The target is a BolA-like protein from the budding yeasts, the Saccharomycetales. The site in question spans a helical face, the β-strands beside it and nearby loops, and it mixes hydrophobic patches with histidines and positively charged side chains.

Target sequence: MFKQLLRTMTTTAKLIHSETPGPIEISILTKIQDSFSPTYLKIVNDSYKHAHHAGIRGATNTTESHFNIEIVSSIFEGKTLPTRHRLVYNLLDDEIKHKGVHALQLRTKTESEINKTI

The binder is a 68-residue, three-helix minibinder that starts as: MDEVDEMFEQIYEHSKPLAKDNGISLEEFDEFHESFVKKFREIYDSGDADKAEDYLFGFDEDLEALRQ

Predicted starting complex, target first:
């Protein structure tokens, strides 16, 4: 399953993720790939940076609560930054509201935006 | 209601539990959020969407830092 997903993406896209992703990271990867068909997708689990804050006490999800996500997709062409962020937040609403993802740091780009030079 | 307001409404709803978990009062969170939105709009309205996204990228870390 995981190797087949990775193989499919490596023919048309670059995919960077945890070596052994947990179930929430897998869900995010799957949803973004299905909805945005990205040419580049990077996801980093940053939850360890927040594990010793007192405010995490009592949370049921402390290991997959914070993600840094970079998405390059042609679906973002012609869309504003606020619209791109809303699309991702809407897609991942269940993970945020019900699975304990507390924070998403997002970069949402197109190929033309990442290829521009000064 | 414009797109920036709609985006920050979603961020408000999702970030409010994080603020509570970090011991940040609702009053402090509301002040932080309002100030953050104001600065985001200054950058975004200047036409620098990349800089605005970079600023937004720091939202959750700035929020958590209120209790450092």
């Amino acid at each position: 399953m995981f190797k087949q997903l990775l193989r499919t993406m490596t023919t048309t896209a670059k995919l960077i993720h945890s070596e052994t992703p947990g179930p929430i990271e897998i869900s995010i990867l799957t949803k973004i790939q299905d909805s945005f068909s990205p040419t580049y997708l990077k996801i980093v689990n940053d939850s360890y940076k927040h594990a010793h804050h007192a405010g995490i006490r009592g949370a049921t999800n402390t290991t997959e609560s914070h993600f840094n996500i970079e998405i390059v997709s042609s679906i973002f062409e012609g869309k504003t930054l606020p619209t791109r962020h809303r699309l991702v937040y809407n897609l991942l609403d269940d993970e945020i509201k019900h699975k304990g993802v507390h924070a998403l740091q997002l970069r949402t780009k197109t190929e033309s935006e990442i290829n521009k030079t000064i | 209601m414009d797109e920036v307001d709609e985006m920050f409404e979603q961020i408000y709803e999702h970030s409010k539990p994080l603020a509570k978990d970090n011991g940040i009062s609702l009053e402090e969170f509301d002040e932080f959020h309002e100030s953050f939105v104001k600065k985001f709009r200054e950058i975004y309205d200047s036409g620098d969407a990349d800089k605005a996204e970079d600023y937004l990228f720091g939202f959750d870390e700035d929020l958590e830092a209120l209790r450092q």

Binder helix 1 lies along the target's helical face, from T80 to K97. Helix 2 covers target L81 and P82, while helix 3 follows the strand around target R107 and reaches H50 and H66.

All structures and binding effects here are computed, and none is measured. Each variant is built on the working design, meaning the best so far, and its mutations carry forward only if it ranks higher.

## Variant 1: F40Y and E53D

Once F40Y and E53D are made, the predicted interaction with the target is about as strong as before. Binder E53, on helix 3, hydrogen bonds to target H85 and T108 and forms a salt bridge with K109. The shorter aspartate keeps H85, loses the other links and pairs with target R107, which may compensate. On helix 2, binder F40 rests against target L81, whereas tyrosine only grazes P82. Neither mutation is kept.

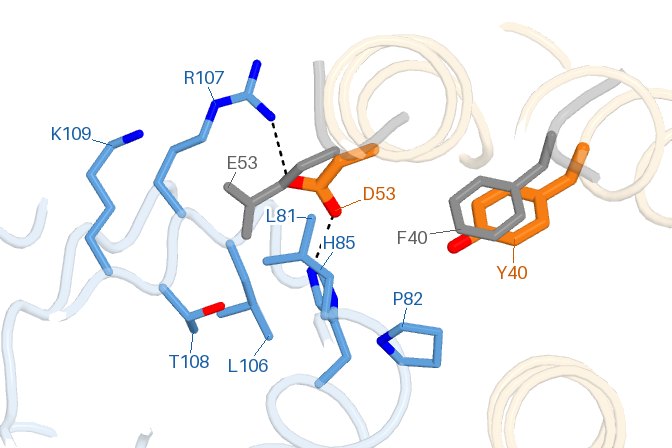
E53D and F40Y near target L81, H85 and R107, with old side chains in gray, new ones in orange and target residues in blue. These views use one predicted model apiece and draw its polar contacts as dashes; the text goes by what most predictions agree on, which may be fewer bonds.

## Variant 2: E53I

Set against the working design, the E53I variant is predicted to bind far worse. The modelled binder finds no reliable placement, so its new contacts are unknown. Isoleucine offers neither the charge nor the side-chain hydrogen bonds that glutamate brings to target H85, T108 and K109, a likely reason for the drop.

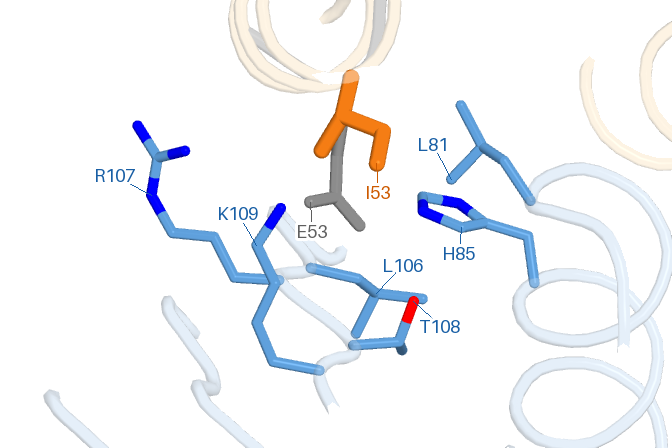
E53I laid onto the earlier design's pose, beside target H85, R107, T108 and K109.

## Variant 3: E3D

The computed effect of E3D on binding is favorable. At the start of binder helix 1, glutamate hydrogen bonds to target T80 and T83 and leans on P82. Aspartate keeps the T80 bond and the P82 contact but adds nothing, so the contacts do not explain the gain. E3D joins the working design.

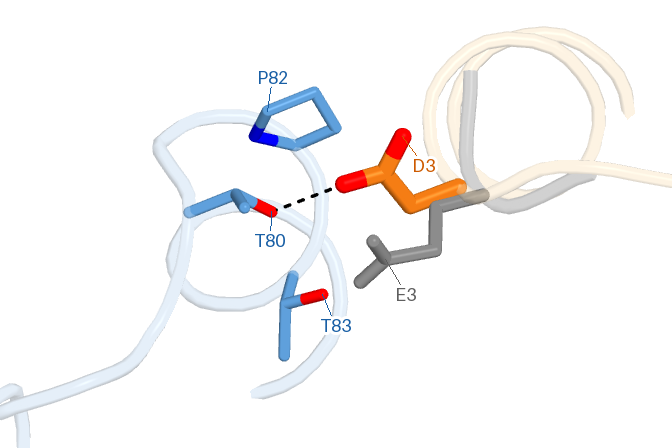
E3D beside target T80, P82 and T83.

## Variant 4: E6W and M7F

For E6W with M7F, the binding prediction is a large loss. On binder helix 1, E6 forms a salt bridge with target R86, and flexible M7 nestles among target P82, H85 and R86. The variant has no trustworthy bound structure. The aromatic rings may be too bulky here, though neither can be blamed individually.

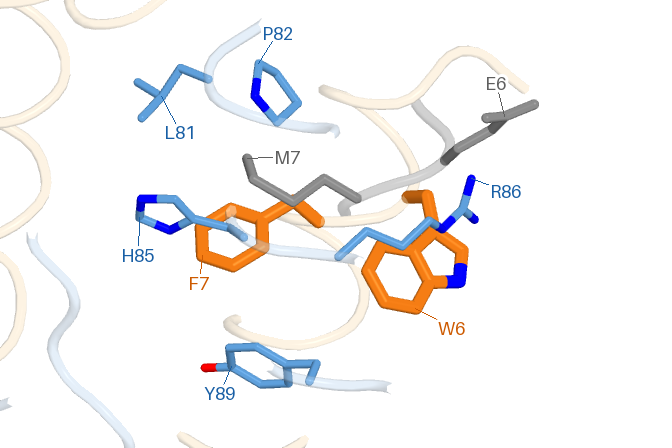
E6W and M7F with target P82, H85, R86 and Y89.

## Variant 5: L18Y

With L18Y, the modelled association seems to hold steady. Farther along binder helix 1, tyrosine sits against target H102 just as leucine does, while binder N22 loses a hydrogen bond to the backbone of target G55. The larger ring brings no evident advantage, and leucine stays.

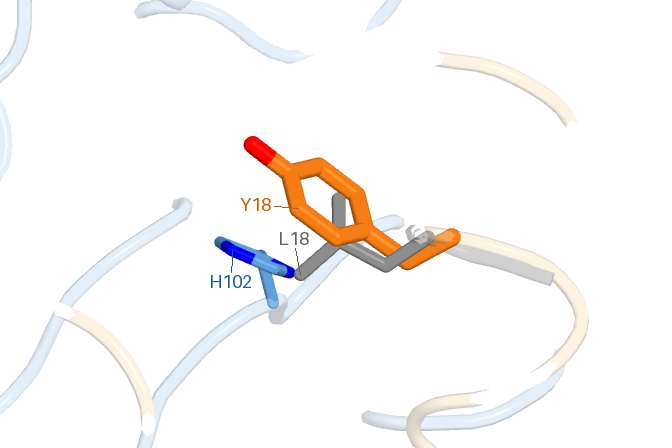
L18Y next to target H102.

## Variant 6: E61N

Once E61N is made, the predicted interaction is essentially preserved. This helix 3 position is peripheral: glutamate skims target Q105, and asparagine skims H50 and Q105. Elsewhere, binder I11 moves from target H85 to Y89 and binder E53 gains a hydrogen bond to H85, but the reshuffling brings no net benefit.

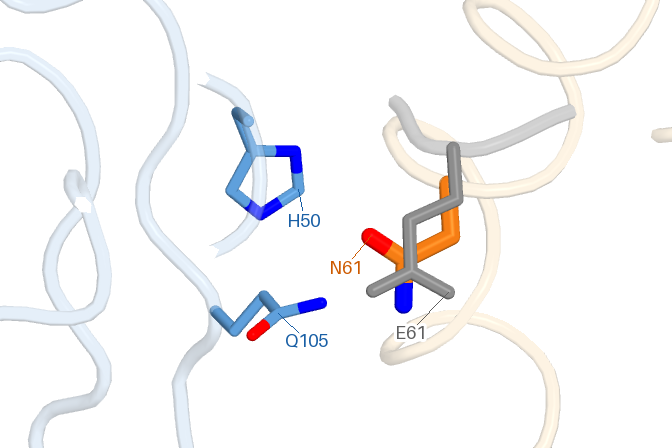
E61N near target H50 and Q105.

## Variant 7: E53K

Compared with the working design, the E53K variant is expected to bind far worse. Binder E53 pairs with target R107 and K109 and hydrogen bonds to the T108 backbone. With lysine, the binder docks differently and the new side chain lies against target Y89. Repulsion from the positive patch is a plausible cause.

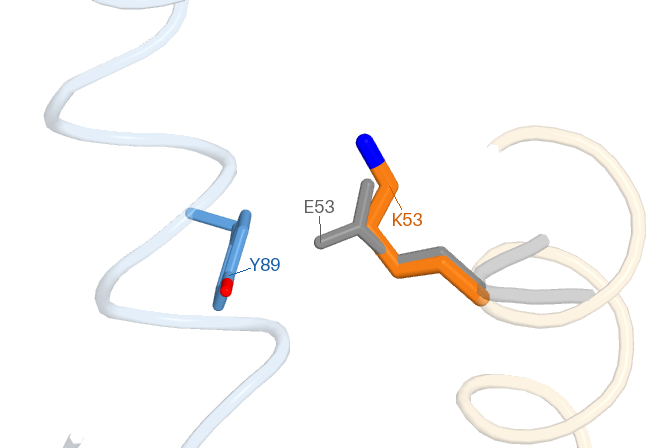
E53K and target Y89, with the old binder laid onto the new pose.

## Variant 8: Q68L

The computed effect of Q68L on binding is negligible. Glutamine at the binder's C-terminus has no lasting contact with the target, and leucine only brushes target H53. Binder E64 picks up a hydrogen bond to target H102, but the tail itself appears to contribute little.

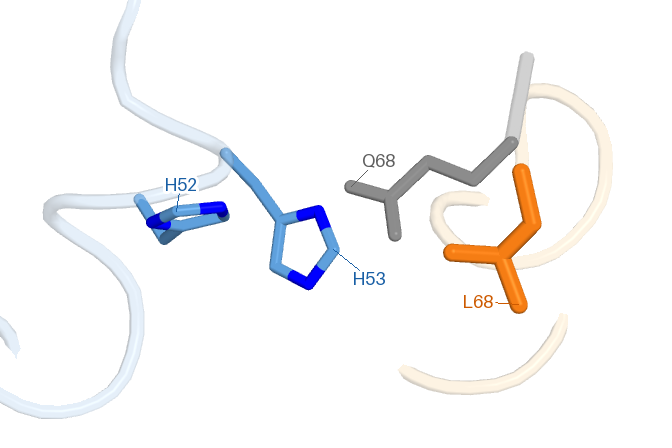
Q68L near target H52 and H53.

## Variant 9: L18Q

For L18Q, the binding prediction is no real change. Glutamine keeps leucine's contact with target H102 and adds a hydrogen bond to it, while binder N22 again loses its bond to target G55. The two effects may cancel, and position 18 seems to accept polar and hydrophobic side chains alike.

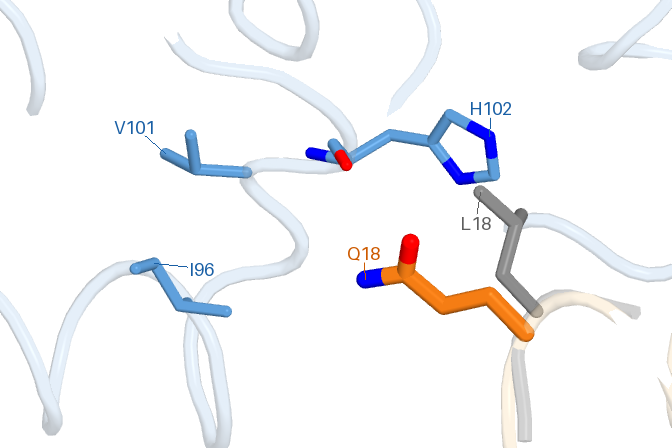
L18Q with target I96, V101 and H102.

## Variant 10: A49D

With A49D, the modelled association seems to improve. Alanine and aspartate both just graze target L81 from binder helix 3, so the benefit is probably indirect. Binder H14 gains a hydrogen bond to target D93, and binder E53 gains one to target H85 while losing its salt bridge to K109. Extra negative charge may also suit this basic part of the target. A49D is carried forward.

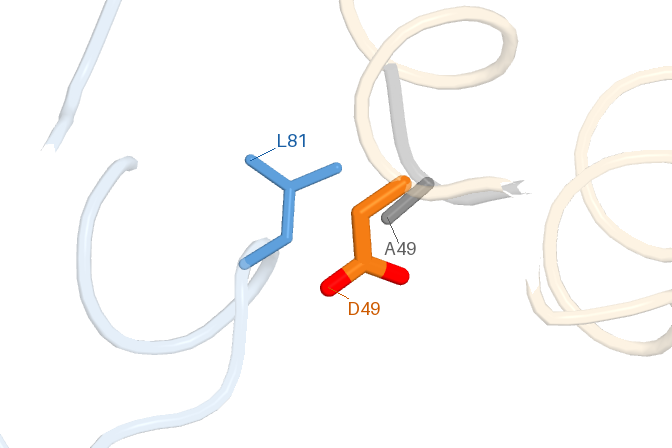
A49D beside target L81.

## Variant 11: E64I

Once E64I is made, the predicted interaction is weakened. Late in binder helix 3, glutamate hydrogen bonds to target H50 and H66. Isoleucine cannot do this and makes only glancing contact with target H53 and I56. Binder F57 also loses its backbone hydrogen bond to target Q105, suggesting that E64 helps seat the helix along the strand.

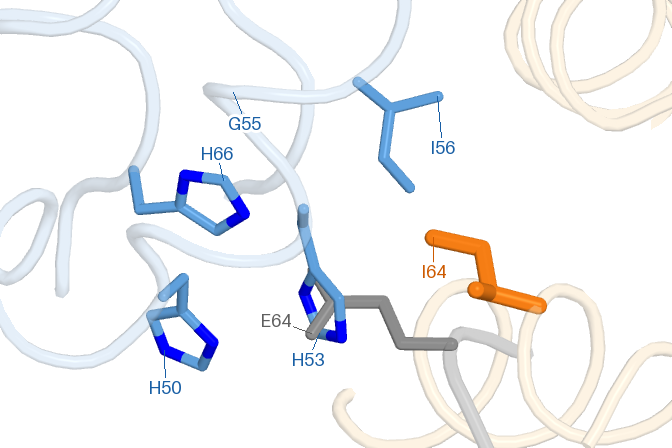
E64I among target H50, H53, I56 and H66.

## Variant 12: F40I

Against the working design, the F40I variant is predicted to bind far worse. Binder F40 meets target L81 only lightly here, yet isoleucine leaves the complex without a dependable arrangement. So slight a contact hardly explains the loss. Since the variant with tyrosine holds up, an aromatic ring may be needed to support the binder's own helices.

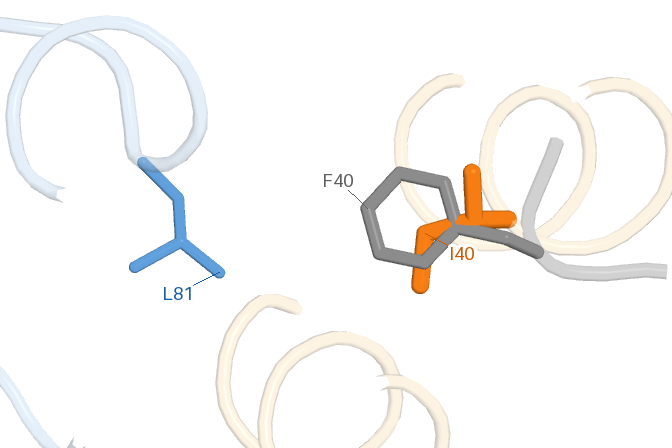
F40I next to target L81.

## Variant 13: L56A and E64N

The computed effect of L56A with E64N is strongly unfavorable. On helix 3, alanine gives up leucine's faint contact with target H85, and asparagine bonds to target H53 in place of H50 and H66. Binder Y44 also comes away from target L81. Losing the glutamate probably hurts, as in E64I, but the mutations' shares cannot be separated.

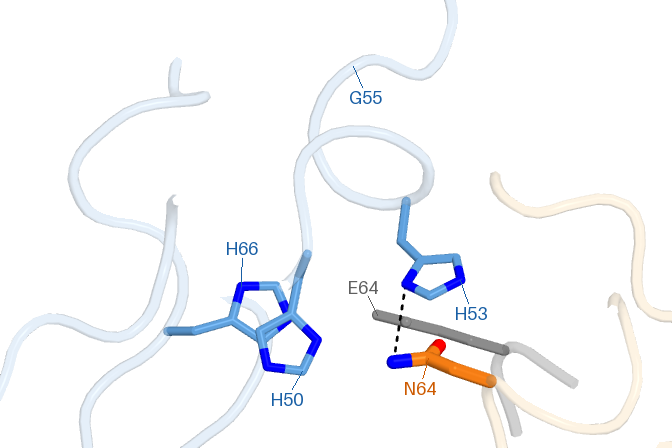
E64N with target H50, H53, G55 and H66.

## Variant 14: Q10D and R67K

For Q10D with R67K, the binding prediction is a loss. On helix 1, binder Q10 lies against target Y89 and hydrogen bonds to N90, and aspartate trades these for a salt bridge with target R86. On helix 3, binder R67 touches target A54 and G55, close to the like charge of R57, whereas lysine makes no stable contact. Either mutation could be responsible.

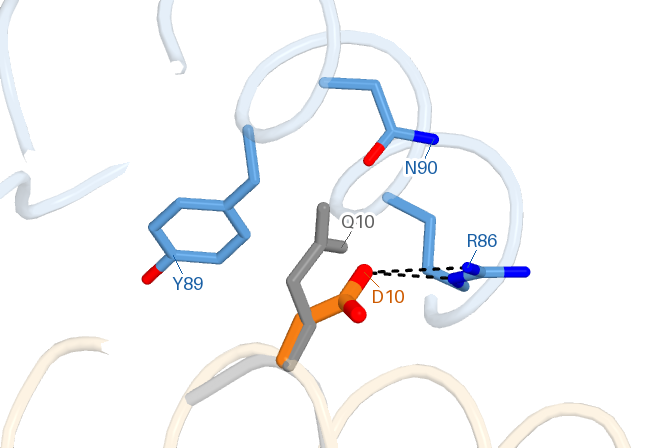
Q10D near target R86, Y89 and N90.

## Variant 15: E61T

With E61T, the modelled association seems unchanged. Binder E61 now rests against target H50, while the smaller threonine only brushes H50 and Q105. Together with E61N, this suggests that the position does not need its charge. The working design stays as it is.

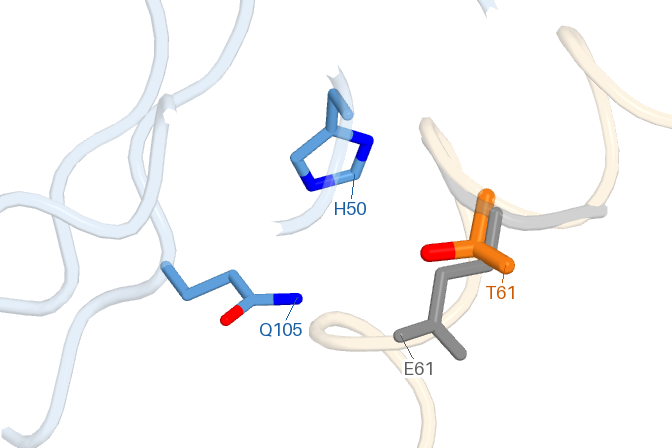
E61T beside target H50 and Q105.

## Variant 16: E6L and L18Y

Once E6L and L18Y are made, the predicted interaction is strengthened. Binder L6 gives up the salt bridge to target R86 but still lies against that residue, perhaps favoring its hydrocarbon stem. Binder Y18 keeps the contact with target H102. L18Y alone is neutral in an earlier working design, which hints at E6L as the source, although E6L is never tried alone. Both are kept.

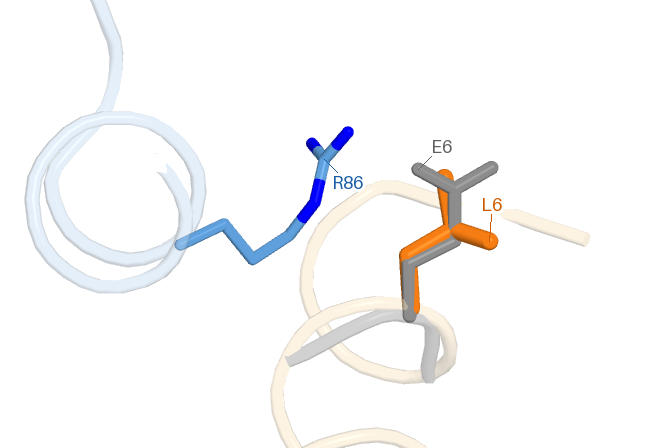
E6L next to target R86.

## What the target wants

The best design overall carries E3D, E6L, L18Y and A49D. It is predicted to bind far better than the start, and its interface is modelled with confidence.

Final sequence: MDDVDLMFEQIYEHSKPYAKDNGISLEEFDEFHESFVKKFREIYDSGDDDKAEDYLFGFDEDLEALRQ

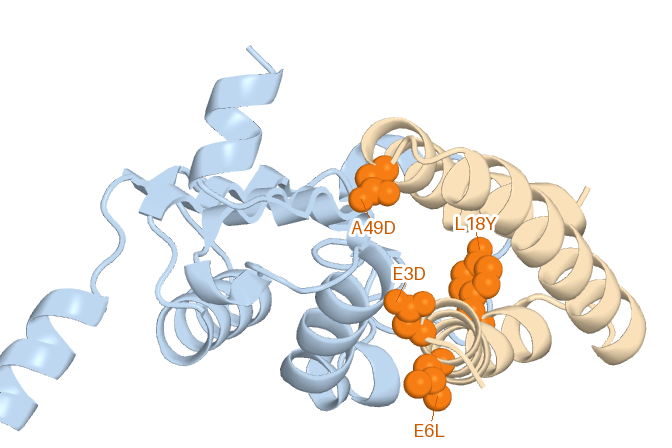
The final complex, with the target in pale blue, the binder in pale orange and side chains that differ from the start as orange spheres.

Along binder helix 3, the predictions favor acidic side chains facing the target's basic residues and histidines. Position 53 is the clearest case: glutamate engages target H85, R107 and T108, aspartate appears tolerable, and isoleucine or lysine is very costly. Binder D50 and D54 pair with target K109 and R107, binder F57 lies along the strand, and glutamate at binder position 64 reaches target H50, H66 and H102. Aspartate is also favored at binder position 49, despite little direct contact.

On helix 1, the predictions favor aspartate at position 3 beside target T80, and leucine at 6 against target R86, at least in company with tyrosine at 18. Binder M7, Q10, I11 and H14 cover the rest of the helical face. On helix 2, binder F40 and Y44 meet target L81, and position 40 appears to need an aromatic ring.

The predictions argue against removing the acids at binder positions 53 and 64 or the ring at 40. They also disfavor large aromatics at 6 and 7 together, L56A with E64N, and Q10D with R67K. Binder positions 18, 61 and 68 accept every substitution tried and look like the most forgiving places to vary.